# Sequence changes in an antibody Fv modelled against a Fusobacterium DUF2470 protein

The starting design is an antibody Fv set against a largely helical site on a DUF2470 domain-containing protein from Fusobacterium. All structures and binding outcomes here are computed predictions, and none was measured experimentally.

Target sequence: MKEKILNHMNSEHVESIIMYAEYYGKEKNIKTAKLVDLNDEYMVIEINGNKRINVNFIKKVTIDEIKYLLVEMSKEARNVLHPKS

Starting Fv: VH: DVQLQESGPSLVKPSQTLSLTCSVTGDSITSDDWSWIRKFPGNRLEYMGYVGRRGSQFYNPSLKSRISITRDTSKNQYYLDLNSVTTEDTATYYCANYGFDYWGQGTLVTVSA VL: DIVLTQSPATLSVTPGNSVSLSCRASQSVYKNLHWYQQKSHESPRLLIKAANQRASGIPSRFSGSGSGTDFTLSINSVETEDFGMYFCQQENIDGITFGGGTKLEIK

Binder residues carry the prefix H: (heavy) or L: (light), and unprefixed residues belong to the target. Numbering is sequential along each chain.

The light chain makes most of the initial contacts. CDR-L1 lies against Glu65, Tyr68 and Glu72. In CDR-L3, L:Ile93 packs among His8, Met9, Lys67 and Leu70, while L:Glu91 and L:Asp94 pair with Lys75 and Lys67. In CDR-H2, H:Arg54 pairs with Glu15, and H:Arg53 sits against the like-charged Arg78.

Each mutant is built on and compared with the reference, the best design up to that point.

## 1. L:Y30F

In the L:Y30F mutant, the predicted interaction with the target is strengthened. In CDR-L1, L:Tyr30 hydrogen-bonds to Lys59 and Glu72 and packs broadly. Phenylalanine gives up those bonds and settles against Asp64, Glu65 and Tyr68, while CDR-H2 gains contacts with Ile18, Met19 and His82. Ring packing appears to matter more here than the hydroxyl. This mutant becomes the reference.

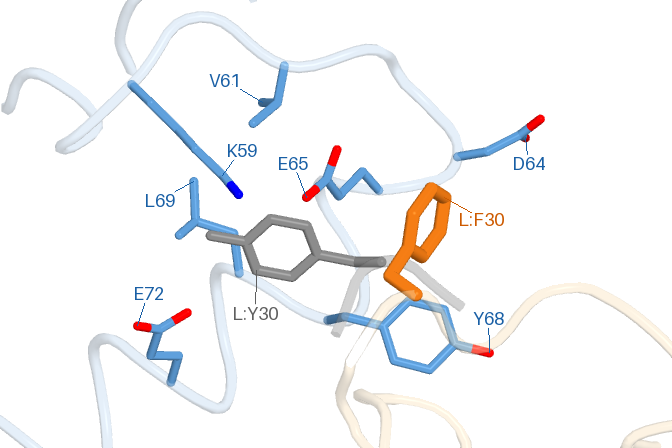
L:Y30F beside Glu65, Tyr68 and Glu72, with the old side chain gray, the new one orange and target residues blue. Here and below, any dashes link polar atoms that lie close in one sampled model; some don't hold up in repeat predictions, and the text doesn't count them.

## 2. H:F58S and L:N32S

With H:F58S and L:N32S, the complex is predicted to form more readily. In CDR-H2, H:Phe58 only grazes Glu12 and His13, whereas serine hydrogen-bonds to Glu12. L:Ser32 packs on Tyr68 as the asparagine does. A small hydroxyl plausibly suits the nearby carboxylate, but neither change is tested alone. Both are carried forward.

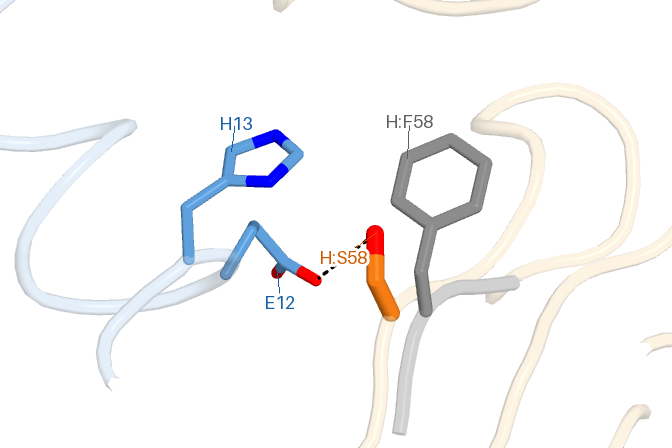
H:F58S beside Glu12 and His13.

## 3. H:S58L and L:F30Y

Together, H:S58L and L:F30Y are expected to lower affinity. Leucine exchanges the Glu12 hydrogen bond for packing on His13, tyrosine loses the Asp64 contact, and the salt bridge from L:Asp94 to Lys67 disappears. The result agrees with the earlier preference for L:Phe30, although either change could contribute. Neither is kept.

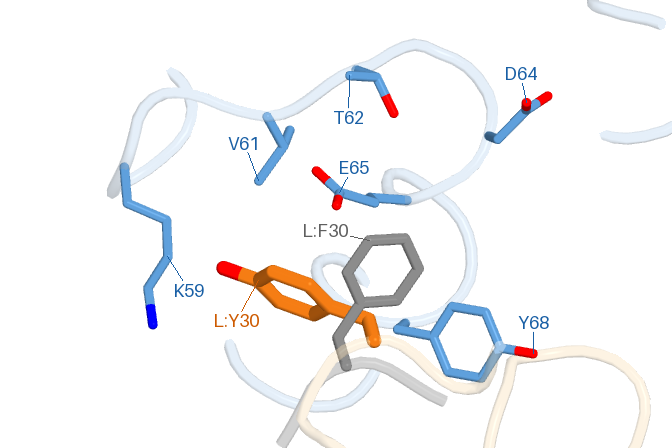
L:F30Y beside Asp64, Glu65 and Tyr68.

## 4. H:R53H and H:Y98F

Assessed in silico, H:R53H with H:Y98F looks about level with the reference. Histidine removes the like-charge pairing with Arg78 and packs on Glu15 and Met19, but forfeits the hydrogen bond to His82. In CDR-H3, H:Phe98 adds Lys75 to its packing on Arg78, and nearby H:Asp32 gains a salt bridge to Arg78. Gains and losses may cancel, and the reference stands.

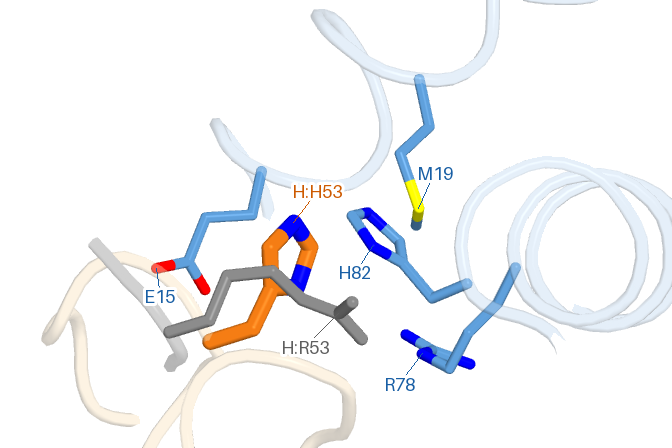
H:R53H among Glu15, Met19, Arg78 and His82.

## 5. H:Y98F

Under H:Y98F alone, the modelled interface becomes neither stronger nor weaker. The ring again keeps its contact with Arg78 and adds Lys75. Either aromatic residue seems able to lie along these long side chains, with little need for the hydroxyl. Tyrosine is retained.

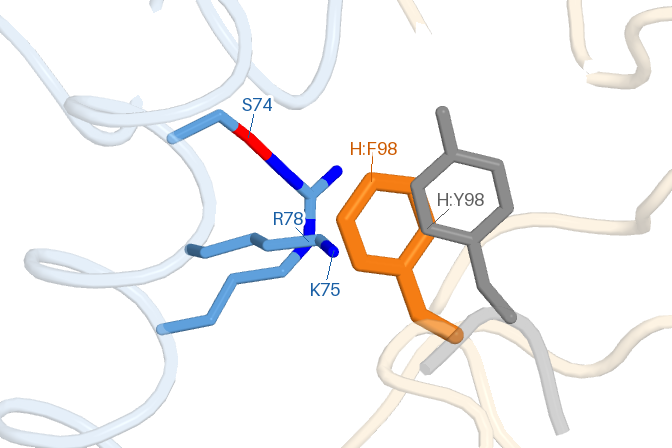
H:Y98F beside Ser74, Lys75 and Arg78.

## 6. H:R53D, L:S28F and L:I93E

In the mutant combining H:R53D, L:S28F and L:I93E, the predicted interaction is greatly weakened. The model cannot place the Fv reliably, so the new contacts are unknown. In the reference, H:Arg53 touches Arg78 and His82, the L:Ser28 backbone bonds to Tyr68, and L:Ile93 nestles among Ile5, Met9 and Leu70. Burying a carboxylate in that nonpolar site is a likely cost, though it is not isolated. All three changes are discarded.

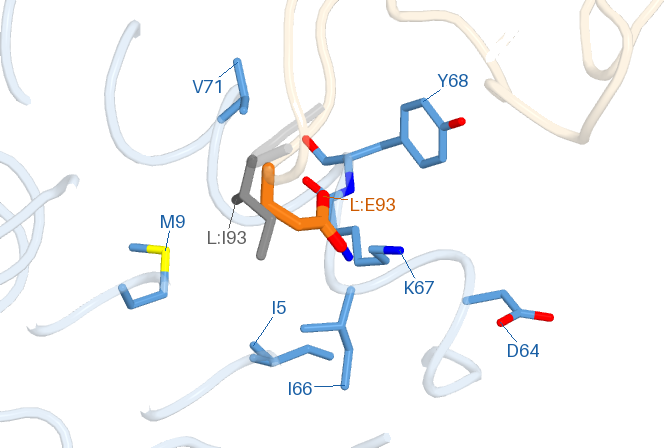
L:I93E, laid onto the reference pose, near Ile5, Met9, Lys67 and Val71.

## 7. L:D94F

With L:D94F, the complex is predicted to form more readily. This CDR-L3 aspartate offers a salt bridge to Lys67, whereas phenylalanine packs on Lys4, Ile5, His8 and Lys67. Elsewhere, H:Asp32 pairs with Arg78 and H:Tyr50 bonds to His13. Covering Ile5 and the lysines' aliphatic stems seems worth more than the charge pair. This mutant becomes the reference.

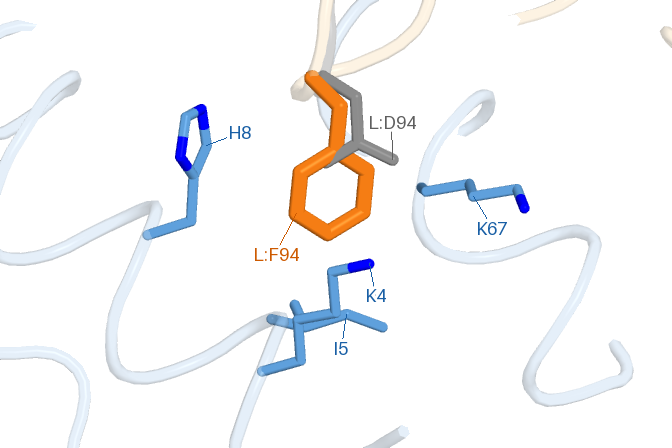
L:D94F against Lys4, Ile5, His8 and Lys67.

## 8. H:S31D, L:S28T and L:F94L

The combination of H:S31D, L:S28T and L:F94L is expected to lower affinity sharply. H:Asp31, like the serine, only brushes His82 and Lys84. L:Thr28 lacks the backbone hydrogen bond to Tyr68. L:Leu94 keeps Lys4 and His8 but loses Ile5 and Lys67, and L:Ile93 shifts its packing from His8 to Val71. Poorer CDR-L3 packing may contribute, but the effects cannot be separated. None is kept.

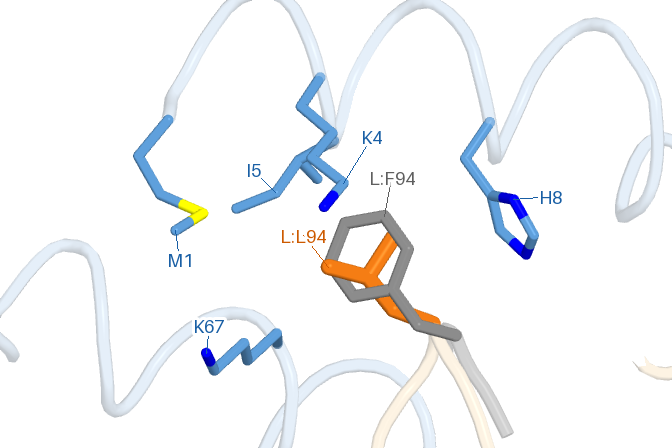
L:F94L near Lys4, Ile5, His8 and Lys67.

## 9. L:I96V

Assessed in silico, L:I96V looks neutral. Neither residue makes lasting contact with the target from this CDR-L3 position, which probably explains the tolerance. Distant shifts, including a salt bridge from H:Arg53 to Glu22, bring no net gain. Isoleucine stays.

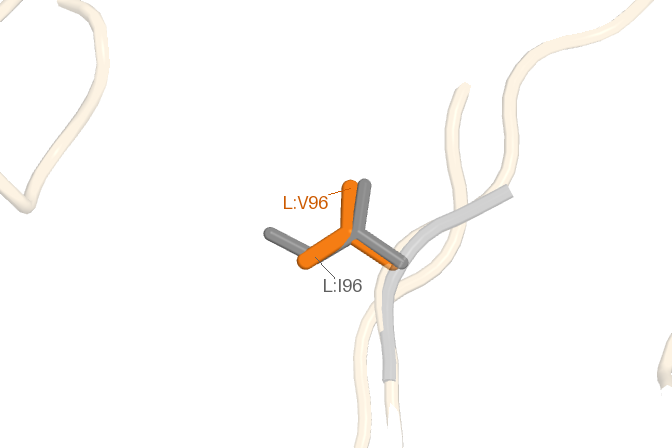
L:I96V, with no target residue close enough to be drawn.

## 10. L:E91Q

Under L:E91Q, the modelled interface keeps about the same strength. Glutamine preserves the packing on Val71 but loses the salt bridge to Lys75, suggesting that this charge pair contributes little overall. The reference is unchanged.

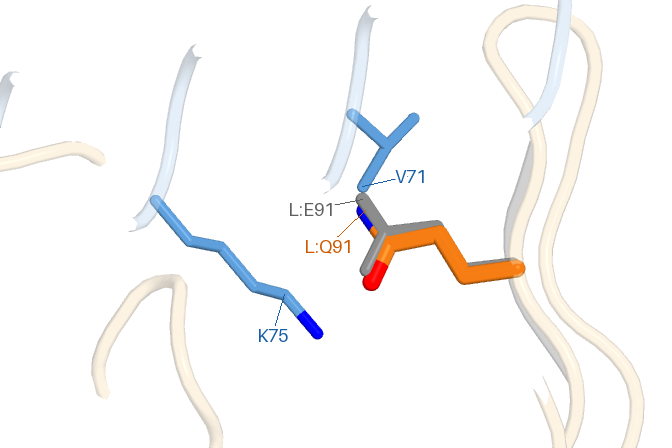
L:E91Q beside Val71 and Lys75.

## 11. L:F30K

In the L:F30K mutant, the predicted interaction is greatly weakened. Lysine still touches Glu65 and Tyr68, but loses Asp64 and forms no salt bridge despite the acidic surroundings. The bonds from L:Asn92 to Tyr68, H:Tyr50 to His13 and H:Asp32 to Arg78 also disappear. The rigid ring may help seat the whole Fv, and it is retained.

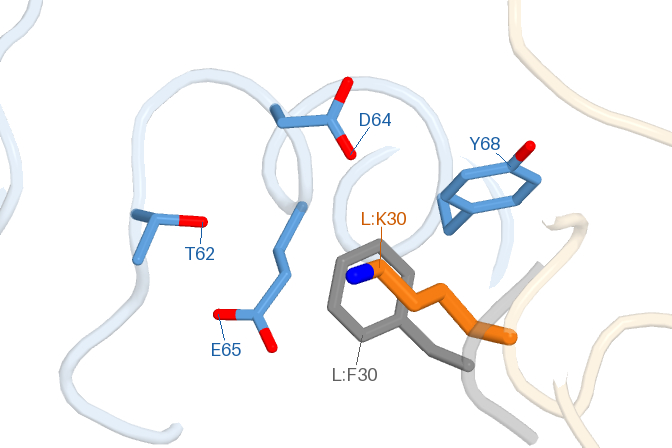
L:F30K beside Asp64, Glu65 and Tyr68.

## 12. H:D32I and H:R53E

With H:D32I and H:R53E, the complex is predicted to form about as readily. Isoleucine gives up the CDR-H1 salt bridges to Arg78 and Lys84. However, H:Glu53, now against Glu15 instead of Met19 and His82, pairs with Arg78, and H:Asp101 pairs with Lys84. Both basic residues thus find new partners, which may explain the even result. Neither change is adopted.

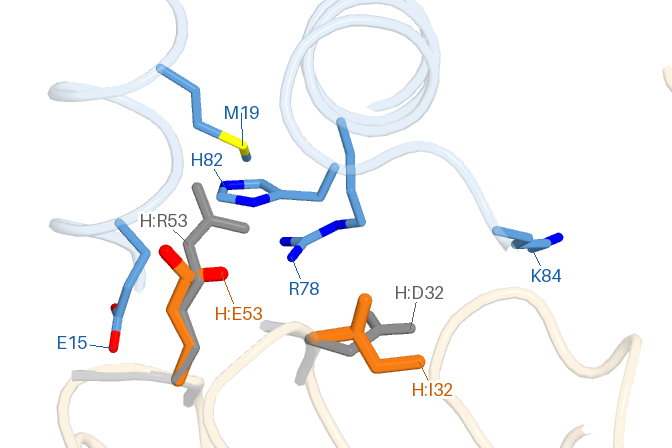
H:D32I and H:R53E near Glu15, Arg78 and Lys84.

## 13. H:Y50K, H:R53Y and L:E91Q

Together, H:Y50K, H:R53Y and L:E91Q are expected to raise affinity. H:Lys50 keeps the tyrosine's hydrogen bonds to His13 and the Glu12 backbone. H:Tyr53 removes the like charge near Arg78, packs on Glu15 and Met19, and bonds to the Glu15 backbone. L:Gln91 now hydrogen-bonds to Lys75, while H:Arg54 and H:Ser56 gain bonds to the target backbone.

Since L:E91Q alone is neutral, a better CDR-H2 fit is a plausible explanation, though no single change can be credited. All three enter the reference.

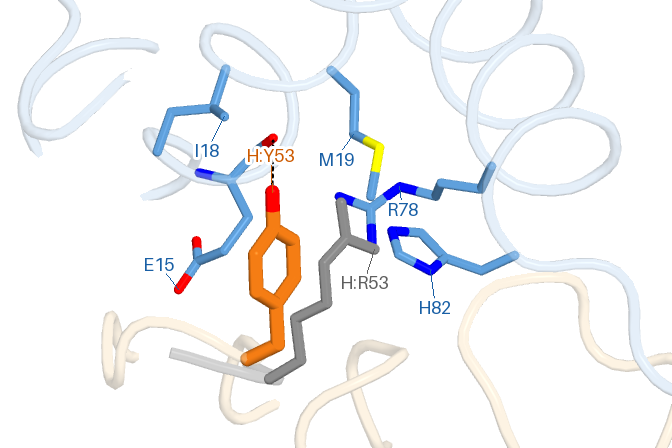
H:R53Y among Glu15, Met19 and Arg78.

## 14. H:S58D, L:F30M and L:I93L

Assessed in silico, H:S58D with L:F30M and L:I93L looks like a large step down. H:Asp58 replaces the hydrogen bond to Glu12 with a like-charge pairing, and H:Lys50 loses its bonds to Glu12 and His13. L:Met30 no longer packs on Asp64. L:Leu93 keeps the backbone hydrogen bonds but trades Leu70 for His13. Repulsion and altered packing could both contribute, and none of the changes is kept.

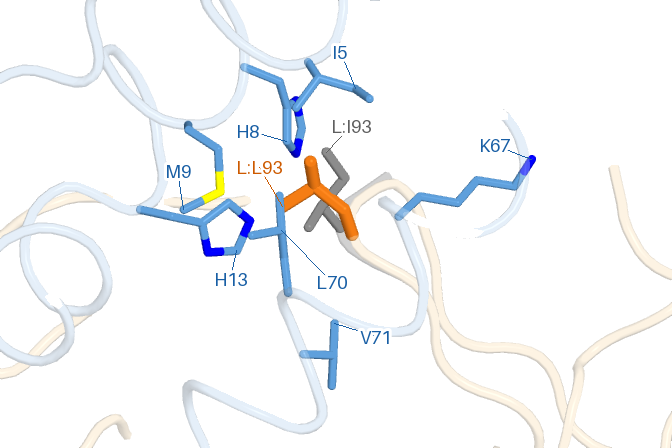
L:I93L among Ile5, His8, Met9, His13 and Leu70.

## 15. H:R54S

Under H:R54S, the modelled interface is essentially as strong as before. Serine loses the arginine's reach to Ile18 and the Lys31 backbone, but keeps its backbone bond to Glu15 and adds a side-chain bond there. The Glu15 contact may be what counts at this position. Arginine stays.

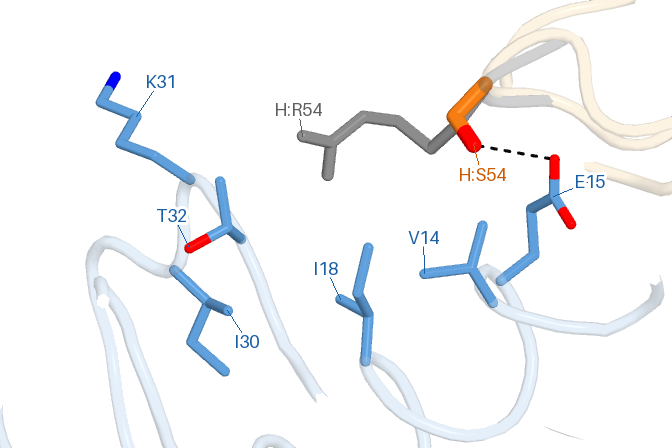
H:R54S near Glu15, Ile18 and Lys31.

## 16. H:S56G

In the H:S56G mutant, the predicted interaction is preserved. Glycine loses the hydroxyl's bonds to Glu15 and the Glu12 backbone, while its own backbone still bonds to Glu15. The side-chain bonds seem dispensable, perhaps because water can replace them. The reference stands.

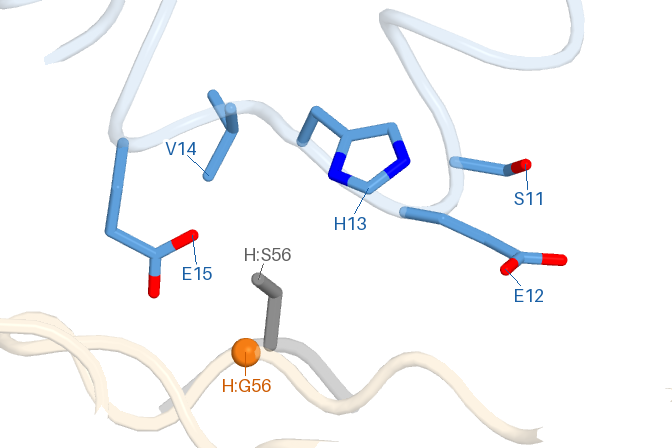
H:S56G beside Glu12 and Glu15.

## Final design and the target's preferences

The best design is mutant 13, which carries H:Y50K, H:R53Y, H:F58S, L:Y30F, L:N32S, L:E91Q and L:D94F. Its interface is modelled with confidence, and it is predicted to bind far better than the starting Fv.

Final Fv: VH: DVQLQESGPSLVKPSQTLSLTCSVTGDSITSDDWSWIRKFPGNRLEYMGKVGYRGSQSYNPSLKSRISITRDTSKNQYYLDLNSVTTEDTATYYCANYGFDYWGQGTLVTVSA VL: DIVLTQSPATLSVTPGNSVSLSCRASQSVFKSLHWYQQKSHESPRLLIKAANQRASGIPSRFSGSGSGTDFTLSINSVETEDFGMYFCQQQNIFGITFGGGTKLEIK

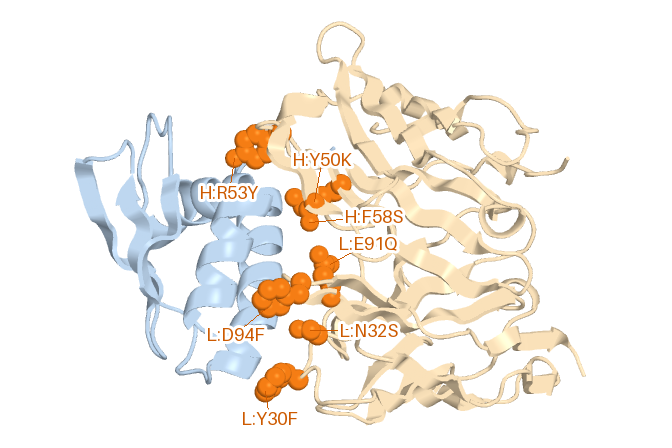
The final complex, with the target pale blue, the binder pale orange and side chains that differ from the start as orange spheres.

The predictions most clearly favor phenylalanine at two light-chain positions: L:30, against Asp64, Glu65 and Tyr68, and L:94, against Lys4, Ile5, His8 and Lys67. They also support keeping L:Ile93, which packs among Ile5, Met9 and Leu70 and hydrogen-bonds through its backbone, although it is varied only in combination.

In the heavy chain, the favored design offers a small hydroxyl at H:58 for Glu12, a donor at H:50 for His13, and tyrosine at H:53 against Glu15 and Met19, each introduced alongside other changes. CDR-H2 backbone groups hold Glu15, and acidic CDR-H1 residues meet Arg78 and Lys84. Positions H:54, H:56, H:98, L:91 and L:96 tolerate the substitutions tried.

The predictions argue against lysine or tyrosine at L:30 and aspartate at L:94. With less certainty, they also disfavor a charge at L:93, leucine at L:94, and an acidic or bulky nonpolar residue at H:58.